# Fitting a minibinder to the loops of an archaeal ASCH domain

A protein surface made mostly of loops poses an awkward chemical problem. Charged side chains, exposed backbone and greasy groups lie close together, and a binder has to make up for the water it strips from each polar atom it covers. The target here, an ASCH domain-containing protein from Archaea, presented such a site to a helical minibinder of 65 residues.

Target sequence: MKALSLKQPFAELILQGKKKIELRKWNTGFRGEFLIHASKIPNEKAMKEFGFDKLPCGFIVGKANLVSVKKYKNEEEHRKDKDKHLASSLWGDYGFILENAERISPIPARGSLGFWDFNLKK

Starting binder: QYVDEDEIFDLLKNGDYEKFYALVKKTAKDRYGIDESSFKNNKKFKKLFIEMFGEEAYKKFIDSL

Predicted structure:
Amino acid sequence: MKALSLKQPFAELILQGKKKIELRKWNTGFRGEFLIHASKIPNEKAMKEFGFDKLPCGFIVGKANLVSVKKYKNEEEHRKDKDKHLASSLWGDYGFILENAERISPIPARGSLGFWDFNLKK
Amino acid sequence: QYVDEDEIFDLLKNGDYEKFYALVKKTAKDRYGIDESSFKNNKKFKKLFIEMFGEEAYKKFIDSL
């Protein structure tokens, strides 16, 4: 199953339903369900900004659906979606539109680049 | 064990190609099972690299092997 690594608190903000768009500097043809992985090192500035003290890091923490990718043409378009991506144009021009975010029991995992494969044994 | 997408794009932006290539090679082996000996002929690796970093960067990377 595909997984995507994010720095906390942005993984948590997706799970809380506050962040609907994940910004990346790269495009993807992938669509569908993926595992949300909280990377080992959080974004400390953002942790303080959003009022988080401790969050799981180095774990798969949830899942969501990637339903579409939006490419922002300019700063104005990017800013119009700030309430959904909770970031800035510095994080990239590709907005991964997310739906159906769901929290799961944390699973220890090492992160990787892009959408990476994680083996869920049933 | 740790992979940071911000770090790899910073290396590329700053022109630190030696470190960028080393991190790409390590990630390809560790997470995708793609050894350096197959980079030139691996269609999946080529597609992923170009999708993330662009065709010009891919050409330079292959030429560095």
């Amino acid at each position: 199953m595909k997984a995507l690594s994010l720095k906390q608190p942005f993984a948590e903000l997706i799970l809380q339903g506050k962040k609907k768009i994940e910004l990346r500097k790269w495009n993807t043809g992938f669509r569908g369900e993926f595992l949300i992985h909280a990377s080992k090192i959080p974004n400390e500035k953002a942790m303080k900004e959003f009022g988080f003290d401790k969050l799981p890091c180095g774990f798969i923490v949830g899942k969501a659906n990637l339903v579409s990718v939006k490419k922002y043409k300019n700063e104005e378009e990017h800013r119009k979606d700030k309430d959904k991506h909770l970031a800035s144009s510095l994080w990239g021009d590709y907005g991964f539109i997310l739906e159906n975010a769901e929290r799961i029991s944390p699973i220890p995992a090492r992160g990787s680049l892009g959408f990476w494969d994680f083996n869920l044994k049933k | 064990q740790y992979v940071d997408e911000d770090e790899i794009f910073d290396l590329l932006k700053n022109g630190d190609y030696e470190k960028f290539y080393a991190l790409v090679k390590k990630t390809a082996k560790d997470r995708y099972g793609i050894d350096e000996s197959s980079f030139k002929n691996n269609k999946k690796f080529k597609k992923l690299f170009i999708e993330m970093f662009g065709e010009e960067a891919y050409k330079k990377f292959i030429d560095s092997l």

All structures and binding changes described here were computed by a model, not measured. Each candidate was made from the running best and compared with it.

## 1. E5L

Glu5, in the binder's first helix, formed a salt bridge with target Arg24, hydrogen-bonded to target Trp26 and lay against target Leu113. With leucine in its place, predicted affinity was lower. The model found no reliable pose, but leucine can form neither polar bond, which probably explains the loss.

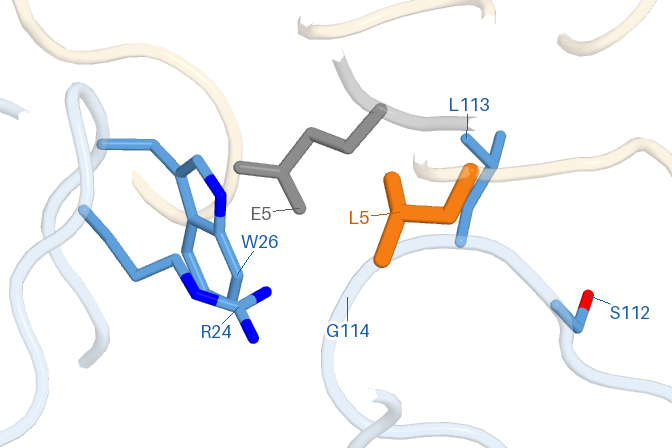
E5L near target Arg24, Trp26 and Leu113, with the old side chain gray, the new one orange and target residues blue. Only one of the repeated predictions is pictured each time, with dashes for its possible hydrogen bonds; the description keeps to bonds found in a majority of the models.

## 2. E5A

The same glutamate, partner to target Arg24 and Trp26, was shortened to alanine. This candidate was less likely to bind, by the model, and its placement was uncertain. Since both a large and a small nonpolar residue fell short, missing polar bonds seemed a better explanation than crowding.

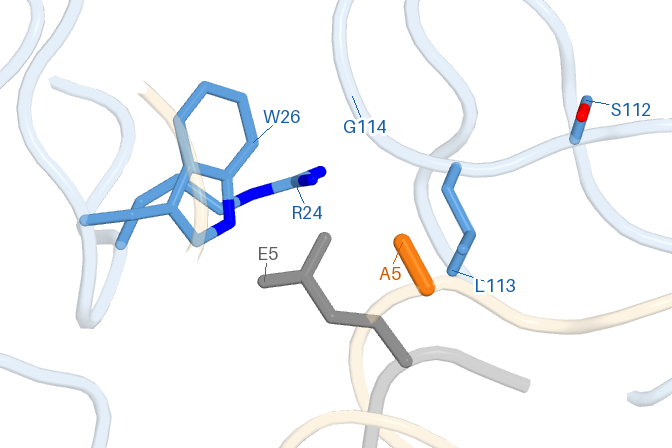
E5A beside target Arg24, Trp26 and Leu113.

## 3. R31L

Arg31, in binder helix 2, hydrogen-bonded to the backbone of target Arg110, near that residue's own positive charge, and touched target Ser112 and Trp116. Leucine was predicted to be tolerated, with no clear gain, so the running best stayed. No dependable pose emerged. Relief from charge repulsion may have offset the lost hydrogen bond.

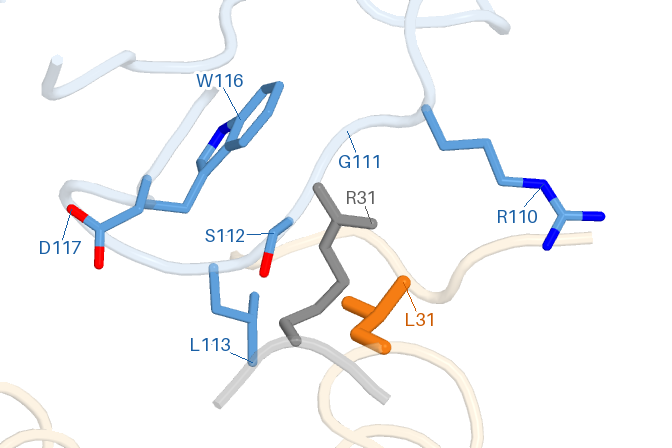
R31L with target Arg110, Ser112 and Trp116.

## 4. D30Y and Y32R

Two helix 2 residues changed together: Asp30, which only grazed target Arg110, became tyrosine, and Tyr32, which hydrogen-bonded to the backbone of target Leu113, became arginine. The pair underperformed in silico and could not be placed with confidence. Losing that bond or adding positive charge near a basic surface could have hurt, but neither substitution was tested alone.

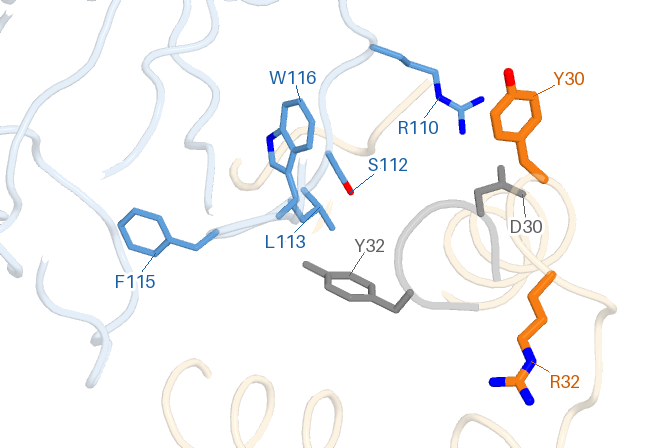
D30Y and Y32R laid onto the earlier design's pose, near target Arg110 and Leu113.

## 5. R31H

Histidine replaced binder Arg31, the neighbor of target Arg110, Ser112 and Trp116. Predicted affinity was essentially unchanged, and the substitution was not kept. His31 still touched the serine and tryptophan but had neither the backbone bond nor the close like charge, suggesting that arginine offered little net benefit.

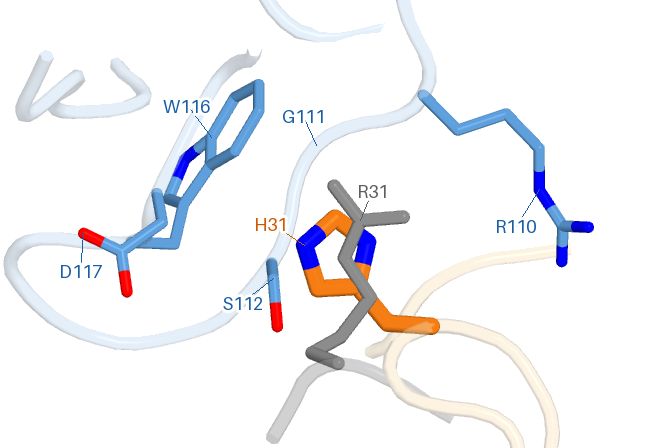
R31H among target Arg110, Ser112 and Trp116.

## 6. M52A

Met52, in binder helix 4, rested against target Trp26 and Leu113. Trimming it to alanine was predicted to be damaging. The resulting pose was uncertain, but a lone methyl group probably could not fill the space between those hydrophobic side chains.

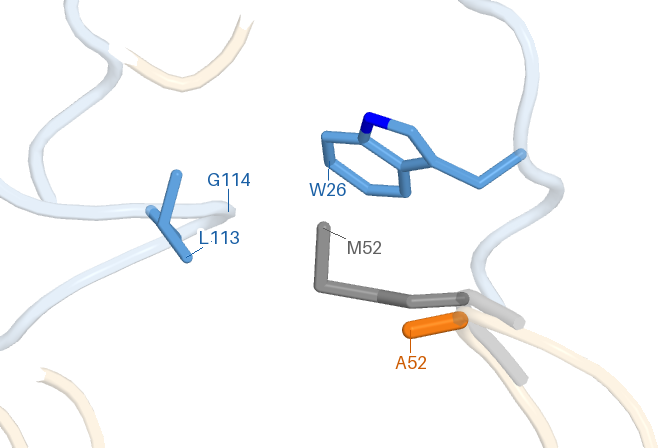
M52A laid onto the earlier design's pose, beside target Trp26 and Leu113.

## 7. M52Q

Glutamine took the place of the same methionine, next to target Trp26 and Leu113. The candidate was predicted to bind more weakly, again without a trustworthy pose. Glutamine has roughly methionine's reach but a polar tip, so the position appeared to need hydrophobic character as well as bulk.

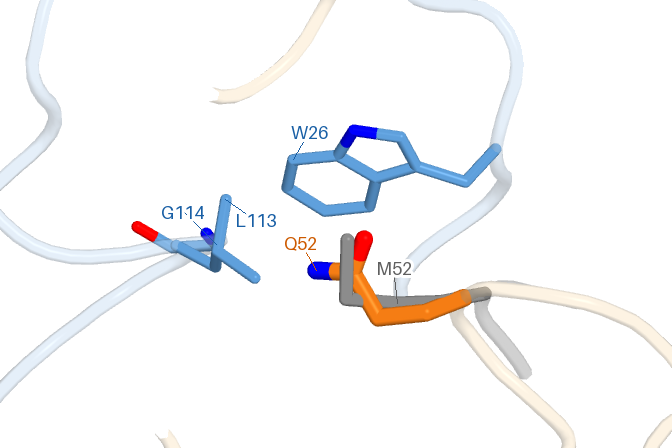
M52Q overlaid on the earlier design's pose, with target Trp26 and Leu113.

## 8. F9L

Phe9, in binder helix 1, leaned on target Lys25 and Trp26. Changing it to leucine lowered predicted affinity and left the binding geometry unresolved. A broad aromatic ring may cover the lysine's carbon chain and the tryptophan better than a smaller, branched group.

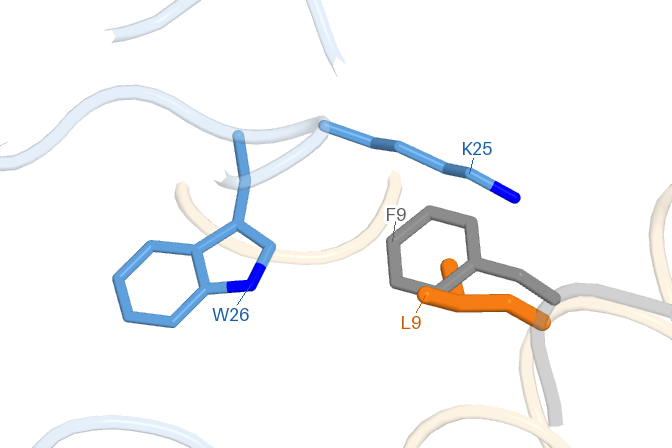
F9L next to target Lys25 and Trp26.

## 9. T27Y

Thr27, in binder helix 2, touched target Leu113. With tyrosine there, the candidate was predicted to bind far more tightly and became the running best.

Tyr27 kept the leucine contact and added a hydrogen bond to target Ser112. Its ring probably supplied more packing surface while carrying a hydroxyl farther than threonine could. That apparently outweighed the loss of binder Arg31's contact with target Ser112 and of binder Glu51's bond to the backbone of target Gly29.

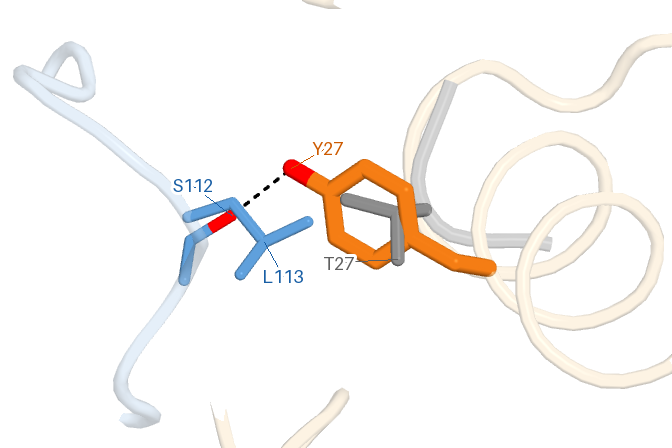
T27Y beside target Ser112 and Leu113.

## 10. E5A

With Tyr27 in place, binder Glu5 still engaged target Arg24, Trp26 and Leu113, and it was again changed to alanine. Predicted affinity was much lower, and the model settled on no convincing pose. The tyrosine evidently could not compensate for losing the glutamate's polar bonds.

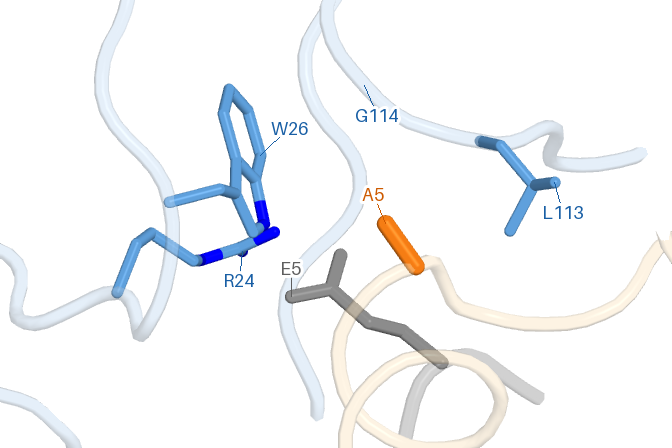
E5A with target Arg24, Trp26 and Leu113.

## 11. I8L

Ile8, in binder helix 1, sat against target Leu113 and was exchanged for its isomer, leucine. This candidate outperformed the running best in silico and replaced it. Leu8 touched the same target residue, while binder Tyr2 gained a contact with target Ser112. Moving the side chain's branch point may have eased the fit, though the contacts alone did not establish why.

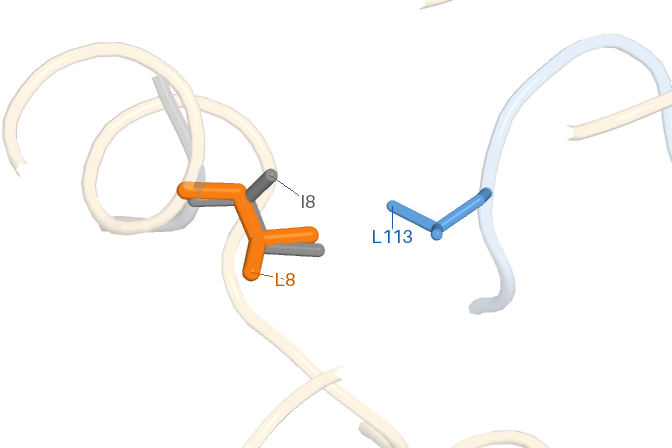
I8L against target Leu113.

## 12. D6Y

Asp6, in binder helix 1, made a salt bridge with target Lys7. Tyrosine there left the design less likely to bind, by the model.

Tyr6 hydrogen-bonded to the backbones of target Leu23 and Trp91 and lay against target Lys25 and Trp91. However, the salt bridge vanished, and binder Gln1 and Tyr2 lost contacts along target Arg110 and Gly111. The new interactions were presumably worth less than those they displaced.

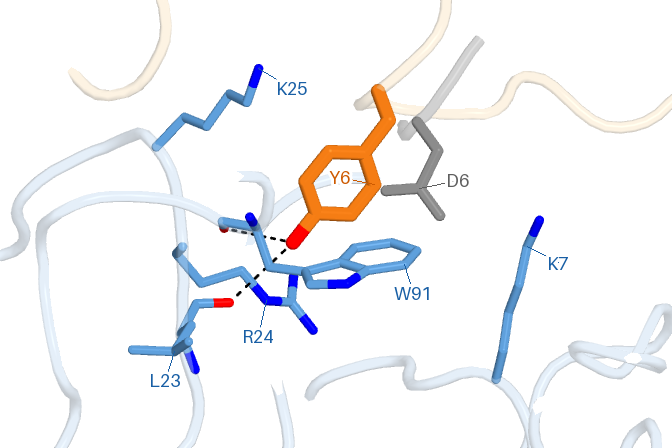
D6Y among target Lys7, Leu23, Lys25 and Trp91.

## 13. Q1H and L48Q

The binder's N-terminal Gln1, which hydrogen-bonded to the backbone of target Lys40 and touched target Gly111, became histidine. In helix 4, Leu48, which contacted target Leu113, became glutamine. Together they were predicted to be severely damaging.

His1 made no lasting contact, and binder Tyr2 lost its hold on target residues 110 to 112. Gln48 and binder Arg31 gained hydrogen bonds to the backbones of target Leu113 and Asp117, respectively. A loosened N-terminus, a polar group in a hydrophobic cluster, or both could have been responsible.

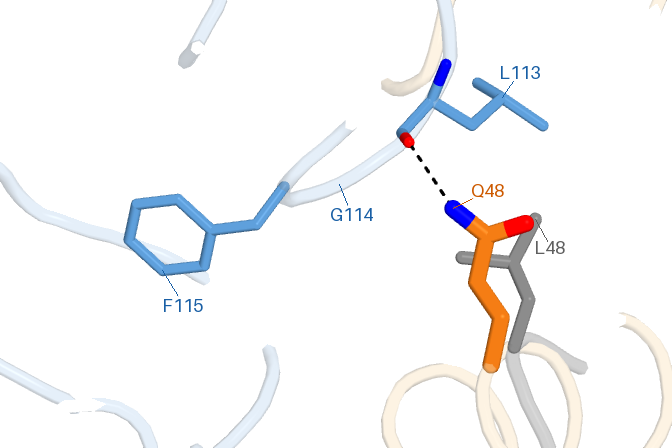
L48Q near target Leu113, Gly114 and Phe115.

## 14. E51F

Glu51, in binder helix 4, touched target Trp26 and Thr28 and hydrogen-bonded to the threonine. The phenylalanine variant was predicted to bind much more weakly. Its ring lay along target Trp26, Asn27 and Thr28, but the hydrogen bond was gone, as was binder Gln1's contact with target Gly111. Covering a polar edge without offering it a bonding partner was probably costly.

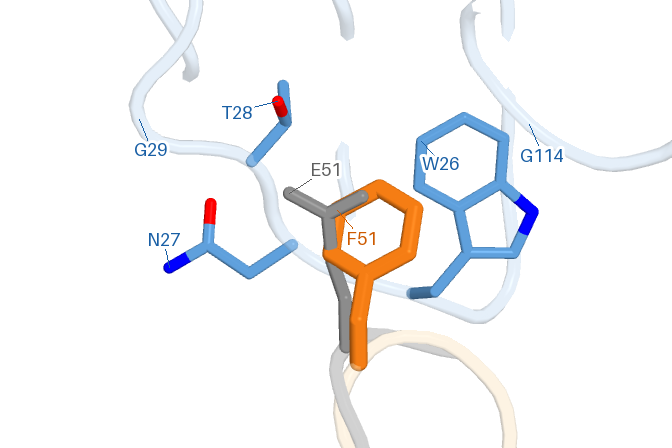
E51F alongside target Trp26, Asn27 and Thr28.

## 15. Y27W

In the running best, binder Tyr27 rested on target Leu113 and hydrogen-bonded to its backbone. Tryptophan in this position underperformed in silico. It kept the leucine contact and bonded to target Ser112, but binder Gln1 and Tyr2 lost contacts along target Gly111 and Ser112. The larger ring may have fitted locally at the expense of the binder's N-terminus.

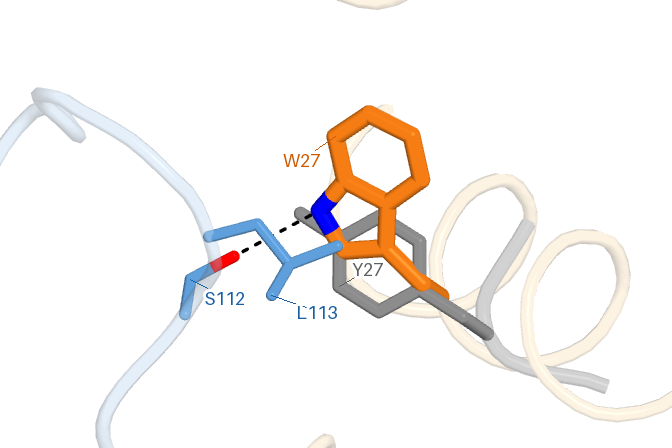
Y27W next to target Ser112 and Leu113.

## 16. V3D

Val3, in the binder's opening loop, contacted target Leu113. Aspartate made the candidate far less likely to bind, by the model.

The pose shifted: Asp3 formed a salt bridge with target Lys7, binder Asp4 lost its own bridge to that lysine, and binder Tyr2 lost its backbone bond to target Gly111. The design seemed to have given up hydrophobic packing merely to exchange one ion pair for another.

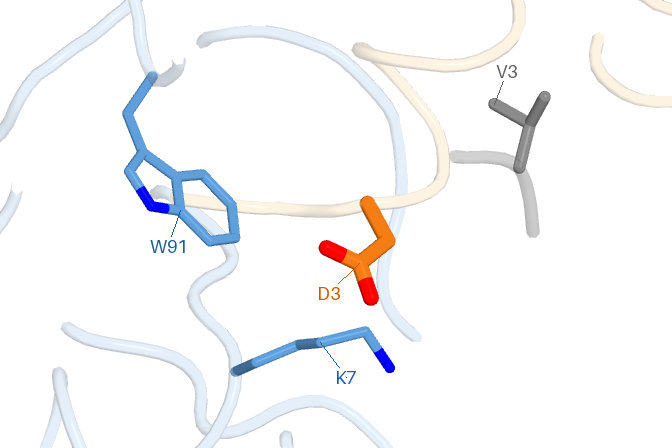
V3D near target Lys7 and Trp91, with the old binder laid onto the new pose.

## 17. L48Y

Binder Leu48, which reached target Leu113 from helix 4, was changed to tyrosine. Predicted affinity fell sharply. Tyr48 had no consistent contact with the target, and the binder's N-terminus again lost contacts with target Gly111 and Ser112. The long, rigid side chain probably did not fit a space suited to a compact nonpolar one.

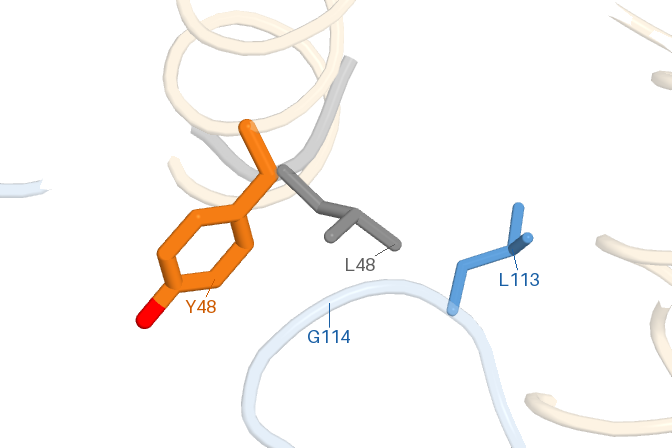
L48Y with target Leu113 and Gly114.

## 18. V24M and M52I

Val24, in binder helix 2, had no stable target contact and became methionine, while binder Met52, against target Trp26 and Leu113, became isoleucine. The combination was predicted to be advantageous, and both substitutions were kept.

Met24 reached target Leu113, and Ile52 preserved both hydrophobic contacts at its position. Fuller enclosure of the leucine or a less flexible side chain at position 52 could have helped, but their contributions could not be separated.

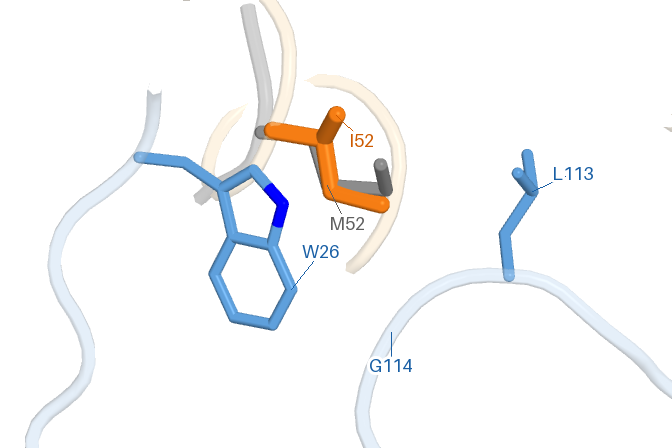
M52I beside target Trp26 and Leu113.

## The best design

The overall best was candidate 18, carrying I8L, V24M, T27Y and M52I. It was predicted to bind far more tightly than the start, with a confidently modelled interface.

Final binder: QYVDEDELFDLLKNGDYEKFYALMKKYAKDRYGIDESSFKNNKKFKKLFIEIFGEEAYKKFIDSL

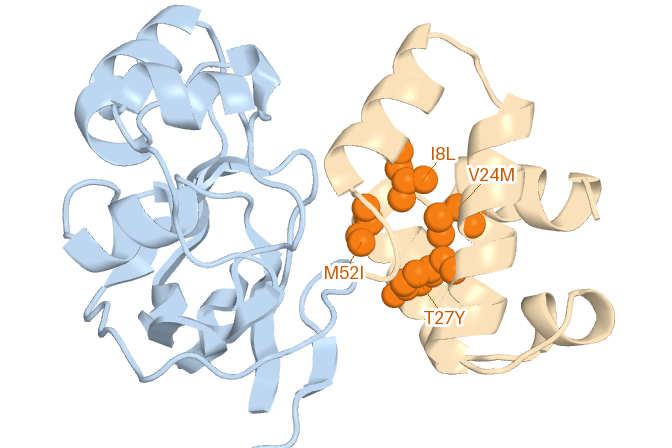
The whole final complex, with the target pale blue, the binder pale orange and side chains that differ from the start as orange spheres.

## What this target wants from a binder

The predictions favored a fitted hydrophobic pocket around target Leu113, lined by binder Val3, Leu8, Met24, Tyr27, Leu48 and Ile52. Shape mattered: leucine was preferred to isoleucine at position 8, and tyrosine to both threonine and tryptophan at 27. Target Trp26 was best served by an aromatic ring at binder position 9 and nonpolar bulk at 52.

Around that core, the model favored specific polar partners: binder Glu5 for target Arg24 and Trp26, binder Asp6 alongside Asp4 for target Lys7, and binder Glu51 for target Thr28. The best designs also held their N-terminus against target Gly111, whereas binder position 31 tolerated change.

The predictions argued against swapping the acids at 5, 6 or 51 for hydrophobic or aromatic residues, placing charged or amide groups in the pocket's nonpolar lining, and enlarging positions 27 or 48. New contacts were generally a poor trade when they cost the binder its established ones.